Side-chain changes in a minibinder against a DUF1499 domain-containing protein

The target is a DUF1499 domain-containing protein from Alphaproteobacteria.

Target sequence: MDFKTFKLTRKPNQFLIAPEGHCQNATPHAAPKTYSVDAQKLEDTFADVALAEPRVTRKQADDGQREFVQRSALMRFPDTITFEAMDLGDGSSTFAIYSRSKVGHSDLGVNRKRIESWLKKLDAALT

Starting binder sequence: DRLEKYYKKFKKFARSLGVSDSTYEKAKSIMKSGYKNKDLSNEDVFFEYLNDFKRLIDFVAENQ

Here is the predicted structure of the unmutated complex.
């Protein structure tokens, strides 16, 4: 996906974290933190976190991105998560992440909760 | 008890989308059967149940 040009839908079933200026046609819900590792390490560590979660599978993604699908426990409704790490030029890195539901209008906050939970695990893995 | 409150709320929600009471009860039955061996007093399990049920209601409304 293209973080620069994509638009958020009107549905409250999505959550976006991205650096200022990274999204030209979408307003992020929150800003990312910075990590003391390069983008490759950040990206690989995030992928390990995501694939350790229940009902998560890898999806083919553009270069520099990782994409995953998590399906709900009973109905198997798919949510898609796209993660893009970027180097800051000093050995540190940051990210953009977008989590959204394919089915329904409202997600009762599941996309926000997923991102918050997975980022907490990412932080713990990079200690 | 809190589950019964959500059942009433979701039934009203389903009606507002044009879902028949018959279709709503069928969806509810599917959810109850799928979670019969799960502990709904666990908050994470309860959230998962409600989320999946709400999205099922949205799905049936969109495909009627």
């Amino acid at each position: 996906m293209d973080f620069k040009t994509f638009k958020l839908t009107r549905k409250p079933n999505q959550f976006l974290i991205a650096p200022e200026g990274h999204c030209q046609n979408a307003t992020p819900h929150a800003a990312p933190k910075t990590y003391s590792v390069d983008a490759q390490k950040l990206e690989d560590t995030f992928a390990d976190v995501a694939l350790a979660e229940p009902r998560v599978t890898r999806k083919q993604a553009d270069d520099g991105q990782r994409e995953f699908v998590q399906r709900s426990a009973l109905m198997r409704f798919p949510d898609t998560i796209t993660f893009e790490a970027m180097d800051l030029g000093d050995g540190s890195s940051t990210f953009a992440i977008y989590s959204r539901s394919k089915v329904g209008h409202s997600d009762l906050g599941v996309n926000r909760k997923r991102i918050e939970s997975w980022l907490k695990k990412l932080d713990a893995a990079l200690t | 008890d809190r589950l019964e409150k959500y059942y009433k709320k979701f039934k009203k929600f389903a009606r507002s989308l044009g879902v028949s009471d018959s279709t709503y009860e069928k969806a509810k039955s599917i959810m109850k059967s799928g979670y019969k061996n799960k502990d709904l007093s666990n908050e994470d399990v309860f959230f998962e149940y409600l989320n999946d049920f709400k999205r099922l209601i949205d799905f049936v409304a969109e495909n009627q």

Every structure and binding outcome here is computed, and none has been measured.

The first step changes binder residues G34->A, E48->H, L56->Y and D58->N. G34 grazes target L74, E48 forms a salt bridge with target R55, L56 rests on target M75 and F77, and D58 hydrogen-bonds to the backbone of target H105. Predicted affinity stands far below that of the parent sequence, here the starting binder, which is retained. No reliable binding arrangement emerges, and the loss cannot be assigned to any one change.

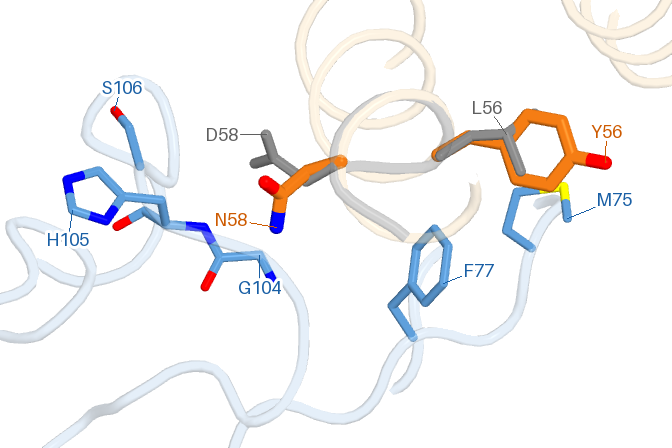
D58->N and L56->Y are overlaid on the parent near target M75, F77 and H105, with old side chains gray, new ones orange and target residues blue. In every panel, a dashed line is a polar contact in that particular model; a bond that most other predictions lack is treated as absent in the text.

The next step is D52->Y. In the binder's third helix, D52 hydrogen-bonds to target S72 and to the backbone of target L74 and M75. The modelled complex seems far more loosely bound, and the change is dropped. The binder has no dependable placement, probably because a bulky phenol cannot reproduce the hydrogen bonds that a carboxylate accepts from this loop.

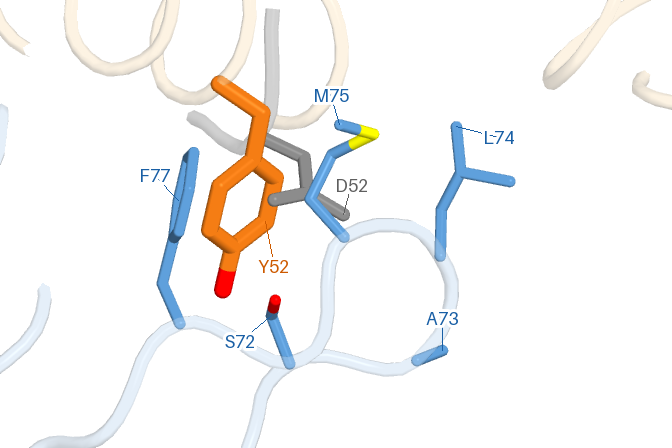
D52->Y is shown with target S72, L74, M75 and F77.

D52->E lengthens the same side chain, which holds the target's S72 to M75 segment, by one methylene. The predicted interface is likely better than that of the parent sequence, and the change is carried forward. E52 keeps the hydrogen bonds and the packing against target M75, and adds packing against target S72, L74 and F77. The extra reach appears to let it fit more snugly while preserving the carboxylate.

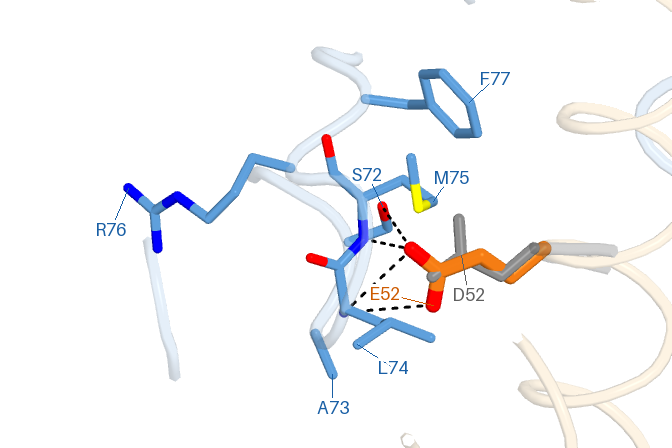
D52->E is shown with target S72, L74, M75 and F77.

L56->F alters the binder residue one helical turn further on, which lies against target M75 and F77. Computed affinity stands above that of the parent sequence, so F56 is kept. It touches the same two residues, but an aromatic ring plausibly covers more of their nonpolar surface than leucine does.

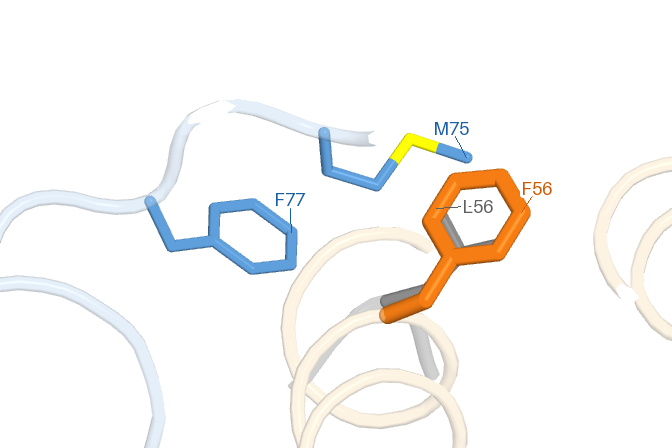
L56->F is shown beside target M75 and F77.

The following step combines F13->Y, N37->D and K54->L. Binder F13, in the first helix, and N37, in a loop, have no persistent target contact, while K54 leans on target L108. The complex is predicted to be more tightly bound, and all three changes enter the parent sequence. L54 packs against target S106 as well as L108, Y13 brushes target H105, and D37 still has no regular partner. Leucine may suit the nonpolar L108 better than lysine does, although its contribution is not isolated.

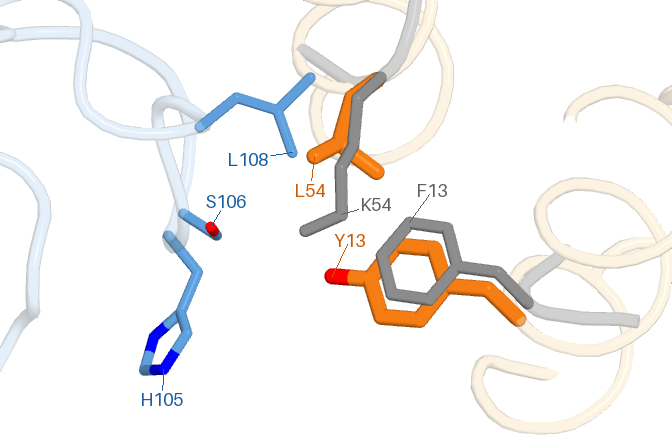
K54->L and F13->Y are shown with target H105, S106 and L108.

F10->Y, A27->Q, Y49->F and F59->L are then made together. Binder F10 just reaches target L108, A27 and Y49 make no lasting target contact, and F59 sits against target F77 and V103. The modelled interface is likely better than that of the parent sequence, and all four are retained. These positions keep the same partners, while elsewhere binder M31 gains packing against target L74 and binder R55 against target G104. A small settling of the helices is possible, but the contacts do not identify the responsible change.

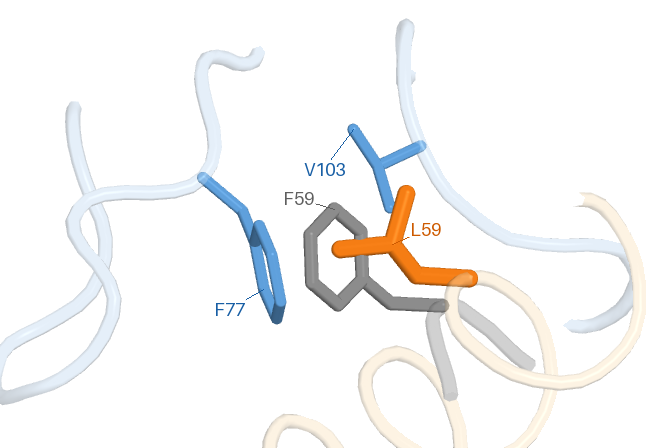
F59->L is shown beside target F77 and V103.

The next step comprises M31->H, E48->L and F56->L. In the second helix, binder M31 contacts target L74; E48 pairs with target R55, and F56 covers target M75 and F77. Expected affinity falls far below that of the parent sequence, and the set is discarded. No credible complex is obtained. The changes put a polar ring beside a leucine, remove a salt bridge and undo an earlier gain, and any of these could contribute.

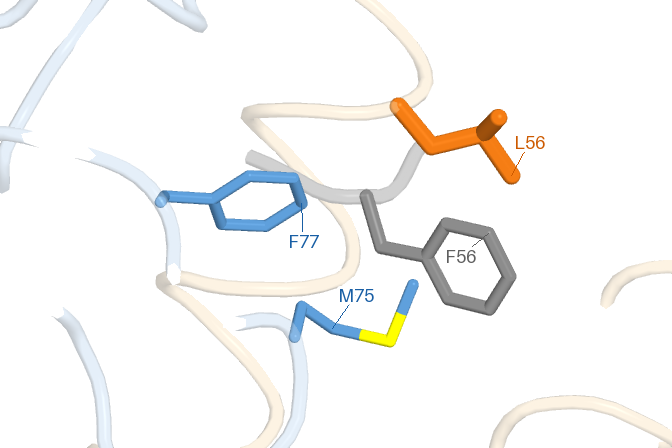
F56->L is overlaid on the parent next to target M75 and F77.

E52->L replaces the binder glutamate that hydrogen-bonds to target S72 and the backbone of L74 and M75. The predicted complex seems much more loosely bound, so E52 stays. The binder adopts a different orientation, with L52 against target L108. Leucine offers packing but no hydrogen bonds, which suggests that the polar contacts are what hold this position at the original loop.

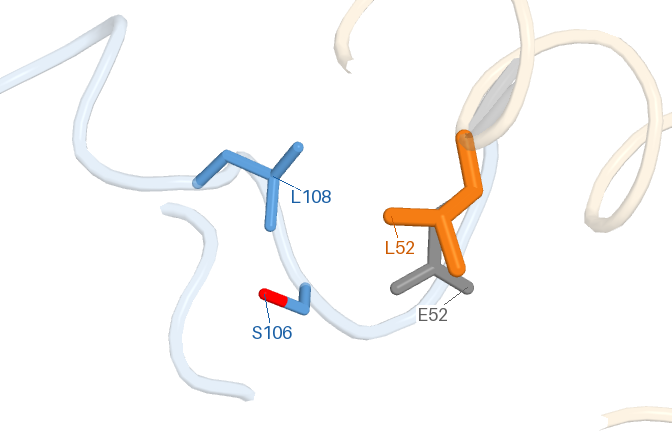
E52->L is shown with target S106 and L108, with the parent binder overlaid on the variant.

Y10->V, G34->L, L50->A and E52->Y form the next step. Binder Y10 and L50 lightly touch target L108, G34 skims target L74, and E52 grips the target's S72 to M75 segment. The computed interface is likely far worse than that of the parent sequence, and nothing is carried forward. The binder cannot be placed with confidence. Tyrosine at 52 was already unfavorable alone and may be enough to explain this, leaving the other changes unresolved.

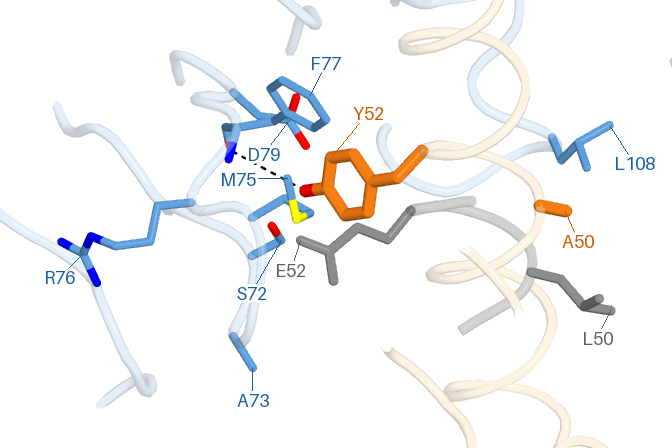
E52->Y and L50->A are shown with target S72, M75, F77 and L108.

Another step combines N51->K, E52->M, R55->W and F56->L, all in the third helix. Binder N51 hydrogen-bonds to the backbone of target D107, and E52 to the target's S72 to M75 segment. Binder R55 forms a salt bridge with target D79 and a hydrogen bond with target S101, and F56 contacts target M75 and F77. Predicted affinity stands far below that of the parent sequence, which is retained. No convincing arrangement is found, presumably because several central polar contacts are disrupted at once.

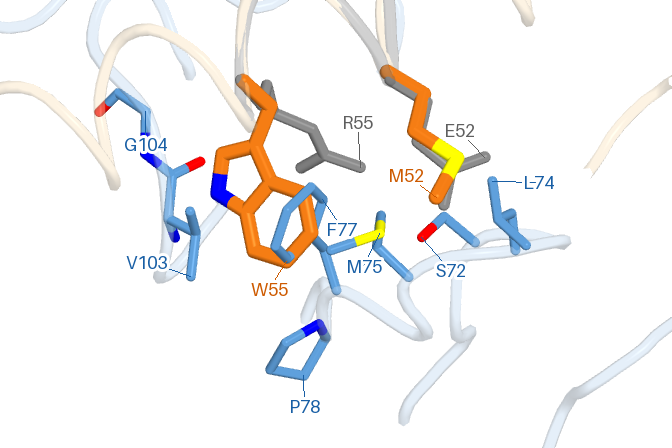
E52->M and R55->W are overlaid on the parent near target S72, M75, F77 and V103.

E52->F puts an aromatic ring in place of the binder carboxylate at target S72, L74 and M75. The modelled complex seems far more loosely bound, and the change is rejected. The binder again sits differently, with F52 against target S106 and L108. As with leucine, nonpolar bulk apparently cannot substitute for the hydrogen bonds.

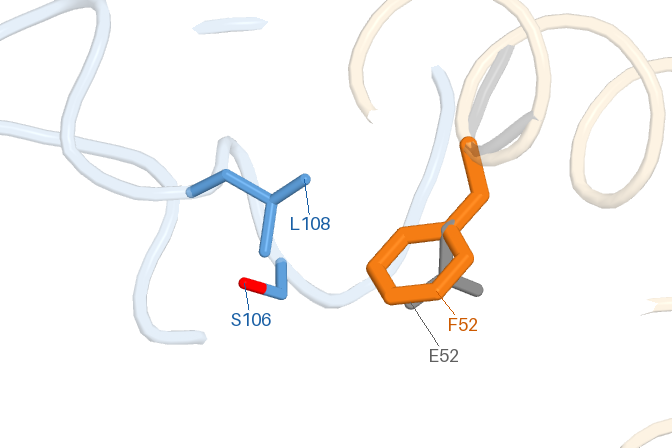
E52->F is shown with target S106 and L108, with the parent binder overlaid on the variant.

R55->W is next made alone. Besides bonding to target D79 and S101, binder R55 lies along target F77, V103 and G104. The predicted interface is likely much worse than that of the parent sequence, so the arginine remains. W55 packs against target F77, D79, V103 and V110 and hydrogen-bonds to the backbone of target S106, but the salt bridge and the S101 bond are gone. The new contacts seem not to compensate for leaving D79 without this positive partner.

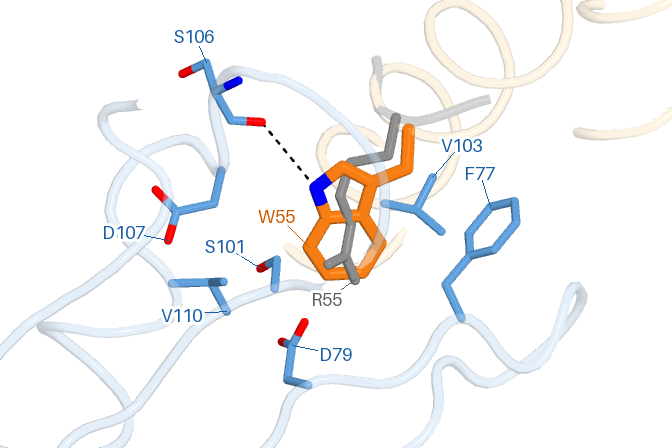
R55->W is shown with target F77, D79, S101, V103, S106 and V110.

G34->S adds a small polar side chain where the binder's second helix passes close to target L74. Computed affinity stands far below that of the parent sequence, and glycine is kept. S34 presses on target L74, and binder E48 and E52 gain contacts with target A73. However, E52 loses its packing against target S72 and F77, and binder N51 loses contact with target V110. Even this small addition appears to push the central residues out of their close fit.

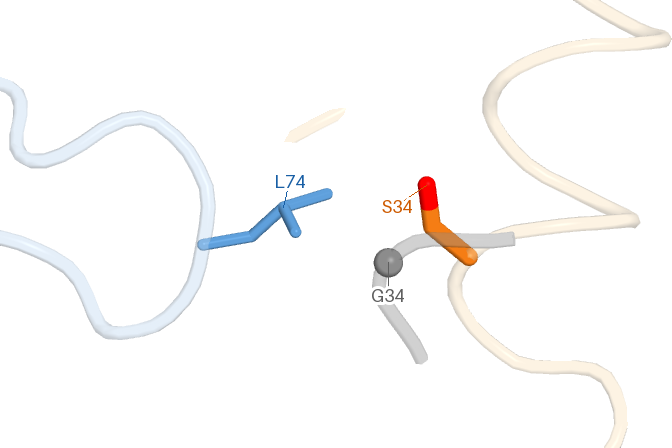
G34->S is shown beside target L74.

The following step makes E48->D, F56->E and D58->P. Binder E48 pairs with target R55, F56 rests on target M75 and F77, and D58 contacts target G104 and the backbone of H105. The complex is predicted to be far more loosely bound, and the changes are dropped. No trustworthy placement results. A shorter acid, a charge on a nonpolar patch and a proline within a helix are all plausible causes that this step cannot separate.

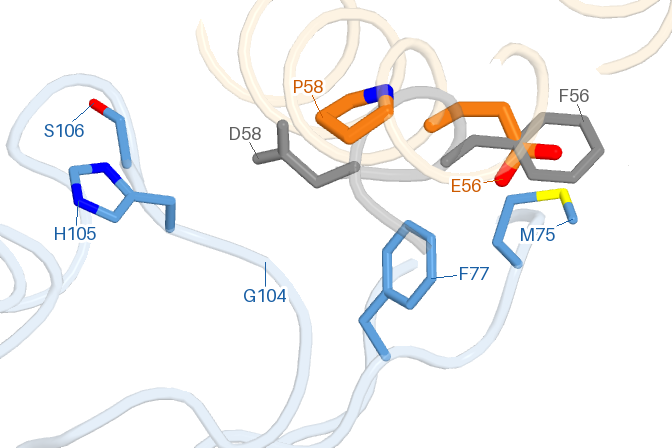
F56->E and D58->P are shown with target M75, F77, G104 and H105.

G34->T places a branched side chain at the binder glycine that grazes target L74. The modelled interface is likely far worse than that of the parent sequence, so G34 stays. The binder has no well-defined position on the target. Together with the serine result, this suggests that there is little room for a side chain here.

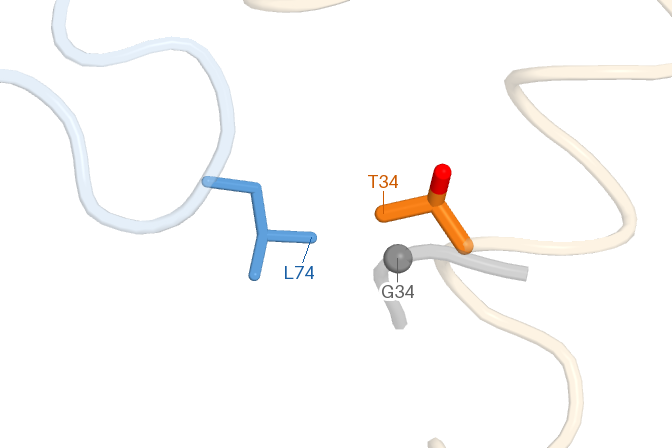
G34->T is shown beside target L74.

L59->F restores the starting residue at the binder position facing target F77 and V103. Expected affinity stands about level with that of the parent sequence, which keeps L59. F59 has the same partners, while binder R55 loses contact with target G104 and binder K38 comes near the like-charged target R55. The site seems to accept either hydrophobic residue, so F59->L alone probably does not explain the earlier four-change gain.

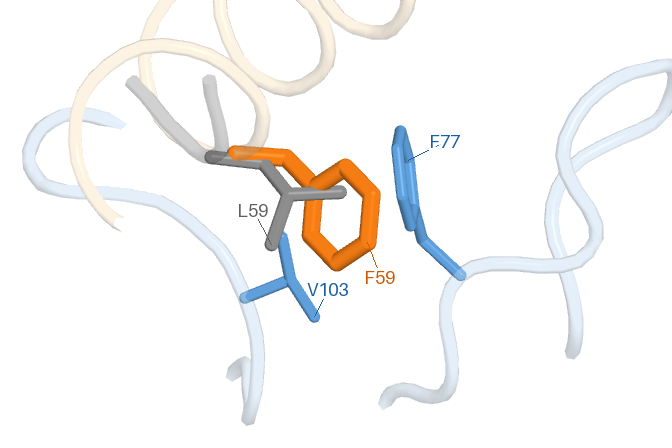
L59->F is shown beside target F77 and V103.

I30->V, E52->A and R55->M are made together. Binder I30 has a glancing contact with target L74, E52 bonds to the target's S72 to M75 segment, and R55 bonds to target D79 and S101. The predicted complex seems far more loosely bound, and the parent sequence is unchanged. No reliable arrangement is obtained. Losing both charged anchors is the likely reason, in line with the single changes at 52 and 55, although I30->V is not tested separately.

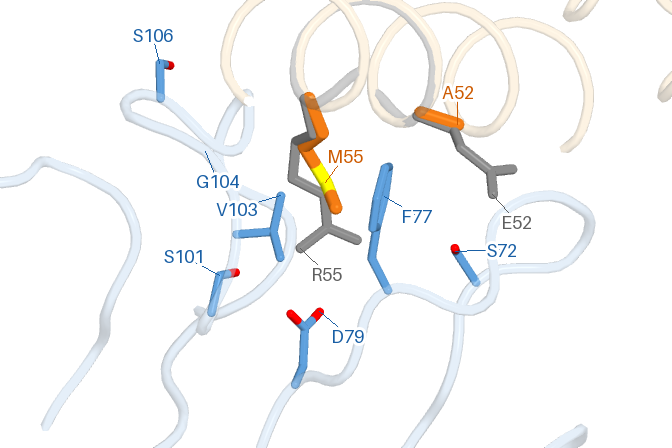
R55->M and E52->A are overlaid on the parent near target S72, F77, D79 and S101.

The best design overall carries F10->Y, F13->Y, A27->Q, N37->D, Y49->F, D52->E, K54->L, L56->F and F59->L. It is predicted to bind far better than the starting binder, and its interface is modelled with confidence.

Final binder sequence: DRLEKYYKKYKKYARSLGVSDSTYEKQKSIMKSGYKDKDLSNEDVFFEFLNEFLRFIDLVAENQ

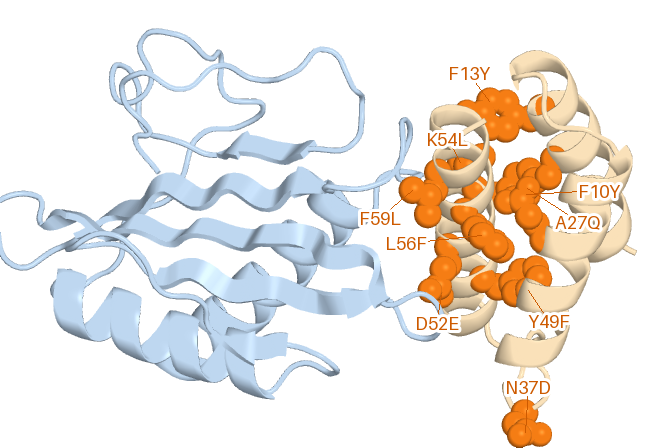
The whole final complex is shown with the target pale blue, the binder pale orange and side chains that differ from the start as orange spheres.

The predictions favor a binder whose third helix presents two charged anchors. Position 52 needs a carboxylate, preferably glutamate, for target S72 and the backbone of L74 and M75. Position 55 favors arginine, which reaches target D79 and S101 while lying along F77. Beside these, phenylalanine is preferred to leucine at 56 against target M75 and F77, and either serves at 59 against target F77 and V103.

The remaining contacts are present in the best model but are not tested individually. Binder M31 and Y35 cover target L74, F47 lies on target L108, V110 and K113, and L54 rests on target S106 and L108. Binder D44 and E48 form salt bridges with target K113 and R55, respectively, while binder N51 and D58 hydrogen-bond to the backbone of target D107 and H105.

The predictions argue against nonpolar or aromatic residues at binder position 52, against trading the arginine at 55 for aromatic bulk, and against adding even a small side chain such as serine or threonine at 34, where glycine appears to leave room for target L74.